The target was the response regulator protein VraR from Virgibacillus.

Target sequence: MINVMLVDDQQLFIDGVKALLNNEEDLQVVATATNGKNGILRFIEHLPDLVLVDIHMPHTDVIKLIVEIKENHPNTKIFVLTTFNR

Starting binder sequence: SLEARLAFIDAAKDSIREPARNPDISFAAKVSEPDEDGNYGVLVFLGDAKTEEDVESALDRAYAEAESQ

Predicted structure:
Amino acid sequence: MINVMLVDDQQLFIDGVKALLNNEEDLQVVATATNGKNGILRFIEHLPDLVLVDIHMPHTDVIKLIVEIKENHPNTKIFVLTTFNR
Amino acid sequence: SLEARLAFIDAAKDSIREPARNPDISFAAKVSEPDEDGNYGVLVFLGDAKTEEDVESALDRAYAEAESQ
Repeated sequence: MINVMLVDDQQLFIDGVKALLNNEEDLQVVATATNGKNGILRFIEHLPDLVLVDIHMPHTDVIKLIVEIKENHPNTKIFVLTTFNR
Repeated sequence: SLEARLAFIDAAKDSIREPARNPDISFAAKVSEPDEDGNYGVLVFLGDAKTEEDVESALDRAYAEAESQ
């Protein structure tokens, strides 16, 4: 079982992704956060195997969040989601 | 759009699970099809990146791959 944390400022996106990933036999969303402060707190509480984080969150330095996670648990798998707009 | 972002994650589920199963993967990027407005998503696995410079380099690499598509 791969334990996943989602970090994104849009709750509807979080809810949709939870439904998509939890439908898989080998994926389970165990924590969610809508900002970087709660992201690090819930990471420490749940110690997920994998973090999926949106790069474009207001008032959040996502790169510093990623570095802080890796400092505490360097083996955590981190995916960054971004969007190009033309 | 929210629907396009969710569709991208749904299509990327295998890309998400594979690095968790295979420790030899050190970087990956998946690029969505553009939507009606020309927007597309990029999903980047950071691998061993640990510093701000490492993370920025991985993102730059993924952006370059998305542009070359």

All structures and binding outcomes described here were computed, and none was measured in an experiment.

The first trial made the swaps G41L+V55I in the starting binder, the initial parent. Binder G41, in strand 2, grazed target T82 and T83, while V55, in helix 2, rested against target I63 and I66. The variant was predicted to engage the target more strongly than the parent did, and became the new parent. Both new residues kept the same partners. Elsewhere, binder K50 met target K70, binder Y63 formed a hydrogen bond with target T82, and binder E67 reached target F84. The larger side chains may have seated the strand and helix better, but neither swap could be credited alone.

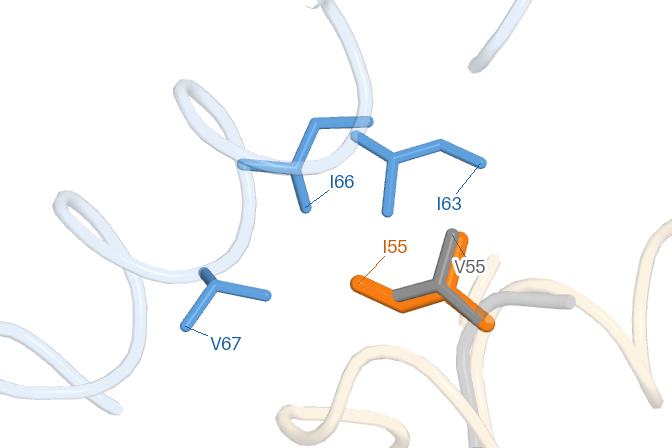
Binder swap V55I beside target I63, I66 and V67, with the old side chain in gray, the new one in orange and target residues in blue. Dashes in these pictures mark polar contacts in a single prediction; the text follows the consensus of the predictions, so the two can differ.

Trial 2 introduced D48N+E56D. Binder D48, in a loop, only brushed target K70, and E56, in helix 2, lay against target I63. Relative to the parent, predicted binding was about unchanged, and the parent stayed. N48 remained peripheral, while the shorter D56 drew back from target I63, suggesting that this contact contributed little.

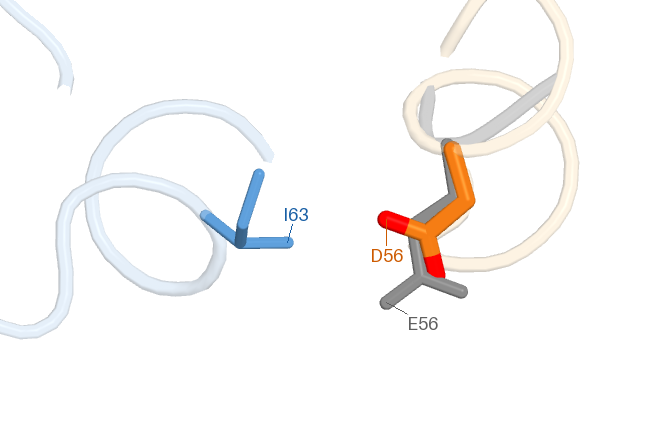
Binder swap E56D beside target I63.

Trial 3 tested L46F in the loop after strand 2. Binder L46 nestled among target I66, I78 and V80, with a backbone hydrogen bond to I78. Introducing L46F was predicted to lower binding sharply, and the swap was dropped. F46 kept these interactions except the one with target I66, while binder K50 and L59 lost target K70 and V80, respectively. The rigid ring probably fitted this hydrophobic patch less well than leucine and disturbed its neighbors.

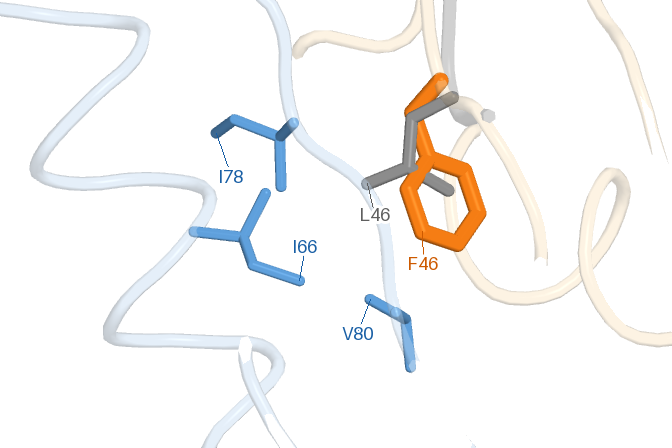
Binder swap L46F among target I66, I78 and V80.

In trial 4, E52D shortened a helix 2 side chain that leaned on target I63. The variant was predicted to engage the target about as strongly as the parent did, and was not kept. D52 only skimmed target I63 and V67. An acidic side chain presumably gained little from these nonpolar residues at either length.

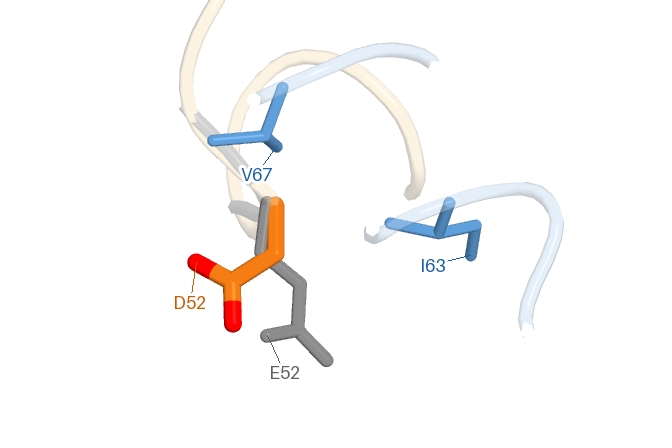
Binder swap E52D near target I63 and V67.

Trial 5 made A62G, at a helix 2 position with no consistent target contact. Relative to the parent, predicted binding improved, and the swap was carried forward. G62 also lacked a lasting contact, although the backbone of binder Q69 gained a hydrogen bond to target R86. Glycine usually destabilizes a helix, but removing the methyl group may have let this one settle differently. The contacts gave no firm explanation.

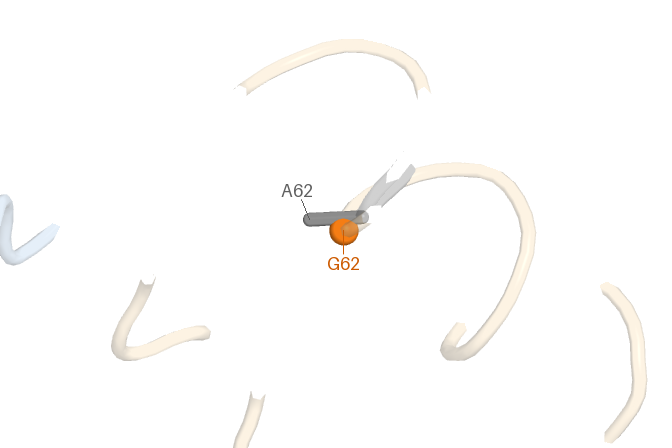
Binder swap A62G, with no target residue near enough to be drawn.

Trial 6 combined F45P+K50T. Binder F45, in strand 2, lay across target K77 and F79, and loop residue K50 touched target K70. Introducing the pair greatly lowered predicted binding, so the parent was retained. T50 still touched target K70, whereas P45 kept target F79 but lost K77. Proline offers no aromatic face and generally suits strands poorly, making it a plausible cause, though this trial could not separate the swaps.

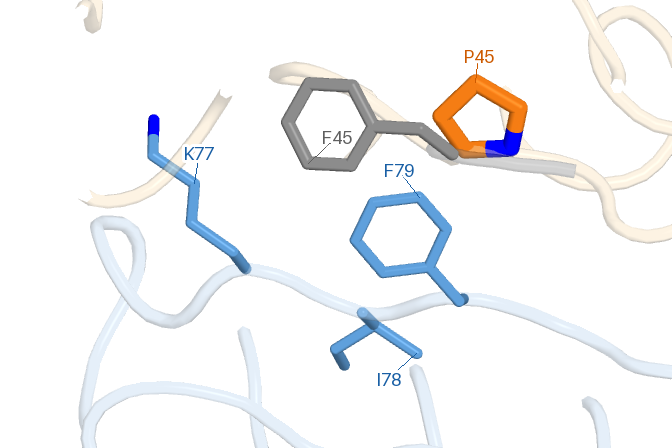
Binder swap F45P beside target K77, I78 and F79.

Trial 7 repeated L46F on the parent that now carried G62, where binder L46 still contacted target I66, I78 and V80. The variant was predicted to engage the target far less strongly than the parent did, and was discarded. This time F46 retained all those partners and the backbone hydrogen bond, so losing target I66 could not explain both results. Binder K50 parted from target K70 on both occasions, consistent with a bulky ring displacing the loop.

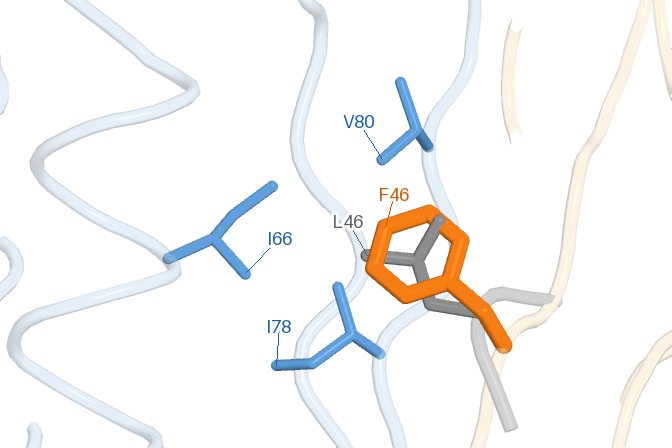
Binder swap L46F with target I66, I78 and V80.

Trial 8 reversed a charge with R21E. Binder R21, in helix 1, formed a salt bridge with target D26. Computed binding persisted at about the parent's level, and the parent stayed. E21 placed a negative charge near target D26, while binder P19 picked up target K77. Water may have screened the repulsion, or the neighboring bridge from binder R17 to target D26 may have sufficed.

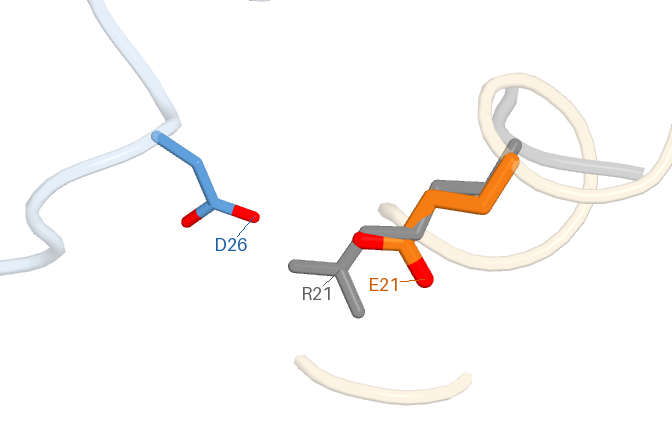
Binder swap R21E near target D26.

Trial 9 tested Y40R in strand 2. Binder Y40 touched target F84 and shared a backbone hydrogen bond with it. Introducing Y40R raised predicted binding, and this variant became the parent. R40 kept the hydrogen bond but gave up the packing. Binder I55 gained target V67, and binder Q69 lost its bond to target R86. The tyrosine ring thus seemed dispensable for strand pairing, but these changes did not clearly account for the gain.

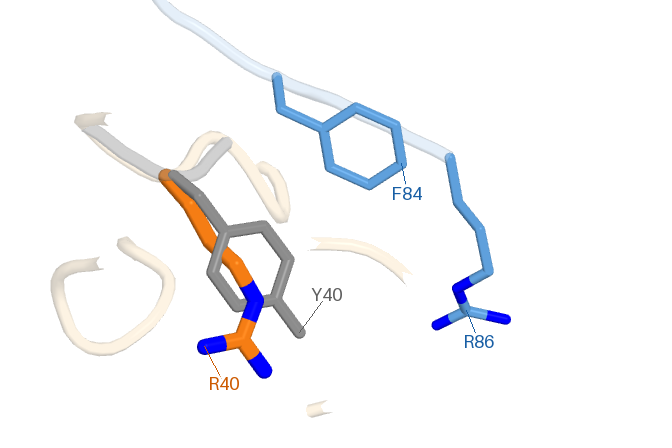
Binder swap Y40R near target F84 and R86.

In trial 10, P19W replaced a helix 1 proline that sat against target F79. The variant was predicted to engage the target about as strongly as the parent did, and was set aside. W19 still met target F79, now joined by binder I16 and A20. However, binder K13, I16 and A20 lost target L21, L50 and I2, respectively, and binder D14 approached the like-charged target E24. Gains and losses appeared to cancel.

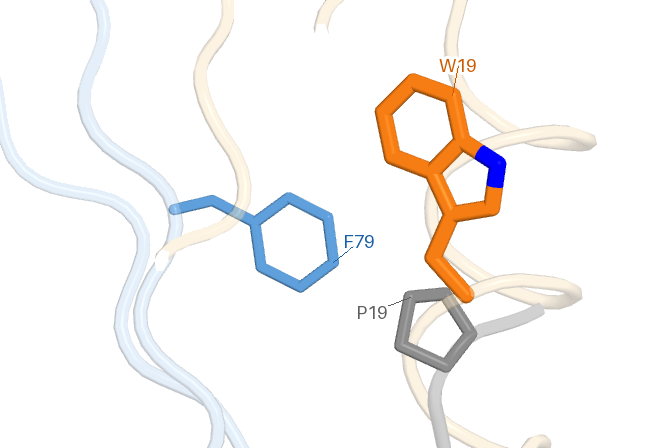
Binder swap P19W beside target F79.

Trial 11 made P19L at the same contact with target F79. Relative to the parent, modelled binding was essentially unchanged, and proline was retained. Binder L19 and I16 both touched target F79, but binder K13 again lost target L21, and binder D14 neared target E24. Binder D37 and N39 lost hydrogen bonds to target N85, with N39 bonding to the backbone of target R86 instead. Position 19 seemed to accept nonpolar side chains of very different sizes.

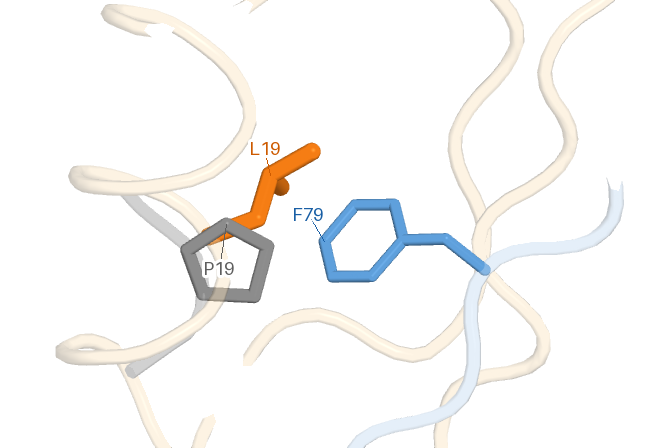
Binder swap P19L beside target F79.

Trial 12 enlarged a strand 2 residue with L43W. Binder L43 rested on target F79 and L81. Introducing L43W lowered predicted binding, and the swap was rejected. W43 kept both partners and reached target L52. Along helix 1, binder I16 and P19 gained target L21 and K77, but binder L6 and A20 lost target L20 and I2, and the salt bridge from binder R21 to target D26 broke. The large indole may have made room for itself by shifting the helix.

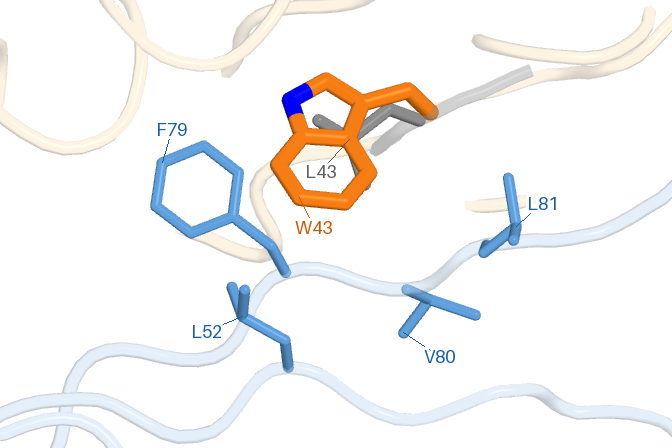
Binder swap L43W among target L52, F79, V80 and L81.

Trial 13 tested F45I, replacing the ring that spanned target K77 and F79. The variant was predicted to engage the target much less strongly than the parent did, and was dropped. Like proline earlier, I45 kept target F79 and lost K77, and a new contact from binder I16 to target F79 did not compensate. Because isoleucine is hydrophobic and favors strands, the loss pointed to a need for phenylalanine's reach or flat aromatic face.

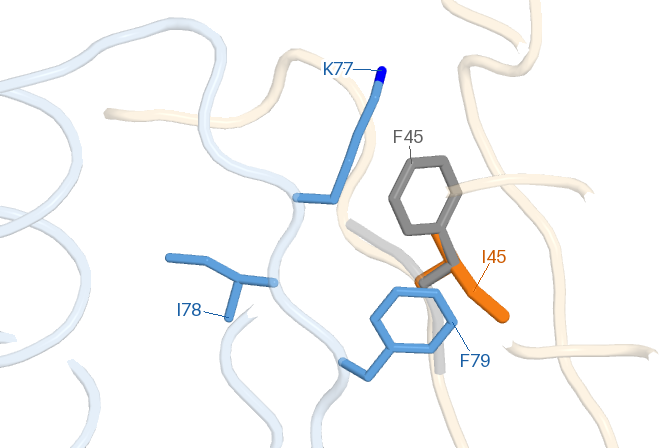
Binder swap F45I beside target K77, I78 and F79.

Trial 14 revisited E52D on the current parent, where binder E52 still leaned on target I63. Predicted binding held at roughly the parent's level, and the swap was not adopted. D52 again made only glancing contact with target I63 and V67, while binder R21 gained target I2. The repeat supported the inference that glutamate's extra length mattered little here.

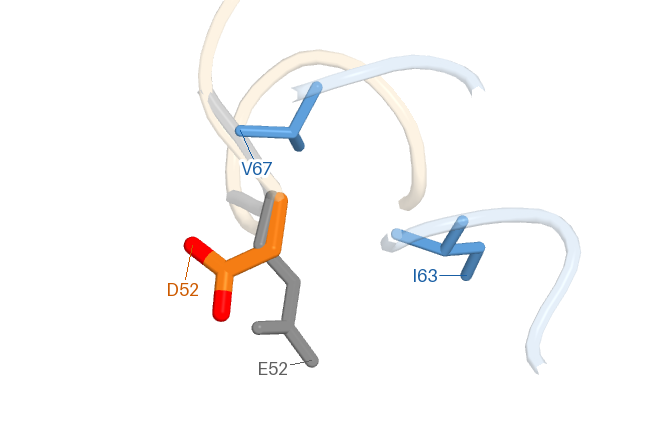
Binder swap E52D with target I63 and V67.

Trial 15 paired I9F+D48I. Binder I9, in helix 1, fitted against target F13 and V17, while loop residue D48 grazed target K70. Introducing both swaps reduced predicted binding, so the parent stayed. I48 remained marginal, but F9 left target F13, kept V17 and reached L21 and L52. Binder L6 lost target V17 and L20, while binder I16 gained target L52 and F79. The ring may have pushed helix 1 out of its close fit, although a cost from D48I could not be excluded.

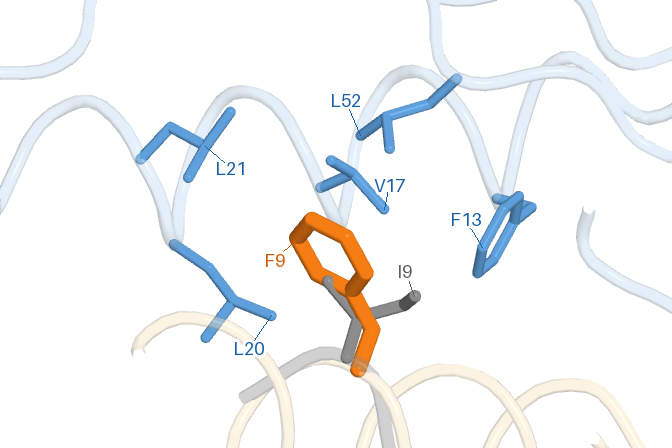
Binder swap I9F among target F13, V17, L20, L21 and L52.

Trial 16 made D10F where helix 1 touched target L20. The variant was predicted to engage the target about as strongly as the parent did, and was not carried forward. F10 kept that contact, while binder K13 lost target L21. The position probably lay at the rim of the interface, where a ring could bury little additional surface.

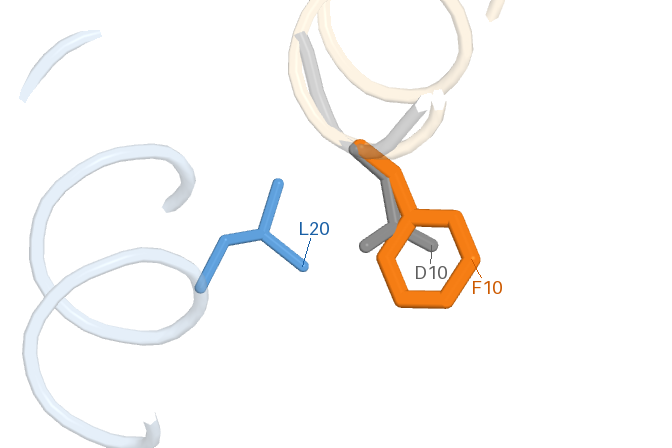
Binder swap D10F beside target L20.

Trial 17 tested N39L. Binder N39, in the loop before strand 2, touched target N85 and formed a hydrogen bond with it. Relative to the parent, predicted binding remained about the same, and the parent was kept. L39 lay against target T83 and N85, but the hydrogen bonds from binder positions 37 and 39 to target N85 disappeared. Added packing may have offset the lost polar interactions.

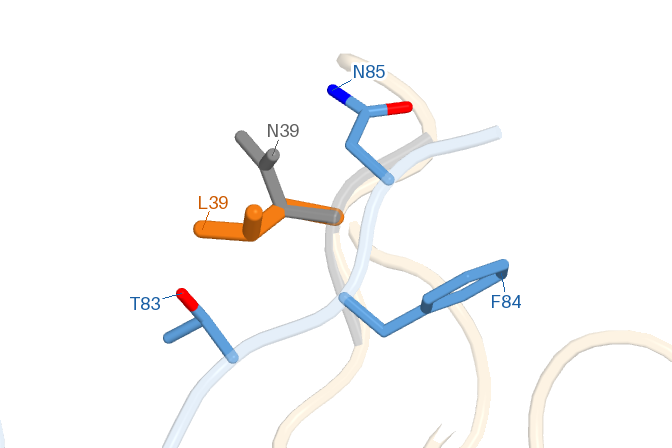
Binder swap N39L near target T83, F84 and N85.

The best design overall was the parent established in trial 9, carrying Y40R+G41L+V55I+A62G. It was predicted to bind far better than the starting binder, and its interface was modelled with confidence.

Final binder sequence: SLEARLAFIDAAKDSIREPARNPDISFAAKVSEPDEDGNRLVLVFLGDAKTEEDIESALDRGYAEAESQ

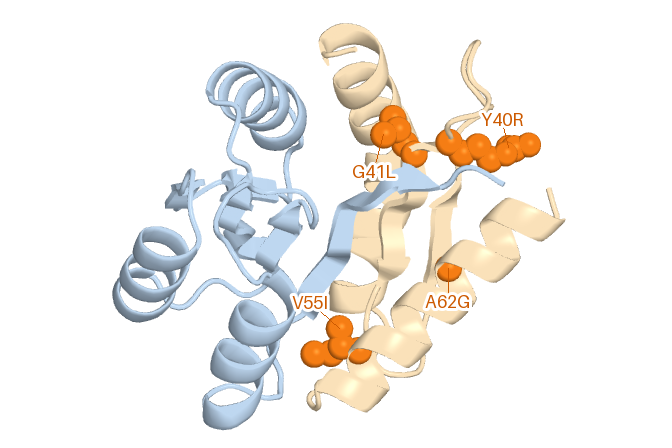
The whole final complex, with the target in pale blue, the binder in pale orange and side chains that differ from the start as orange spheres.

For this target, the predictions favored a binder that paired its backbone at positions 40, 42, 44 and 46 with target F84, T82, V80 and I78, respectively, with helices packed alongside. The clearest side-chain preferences lay along that segment: leucine at 43 against target F79 and L81, phenylalanine at 45 across target K77 and F79, and leucine at 46 among target I66, I78 and V80. In helix 1, the aliphatic binder residues L2, L6 and I9 covered the target helix around F13 and V17. Binder R5 formed salt bridges with target D8 and D54, and binder K13 and R17 with the acidic patch of target E24 and D26, though these basic residues were never varied.

The predictions also favored arginine at binder position 40, glycine at 62, and L41 together with I55, the latter against target I63, I66 and V67. The substitutions tried at binder positions 10, 19, 21, 39, 52 and 56 made little difference. The changes to avoid were removing the ring at 45 and putting large aromatics at 43, 46 and possibly 9, where a close aliphatic fit appeared to matter more than added bulk.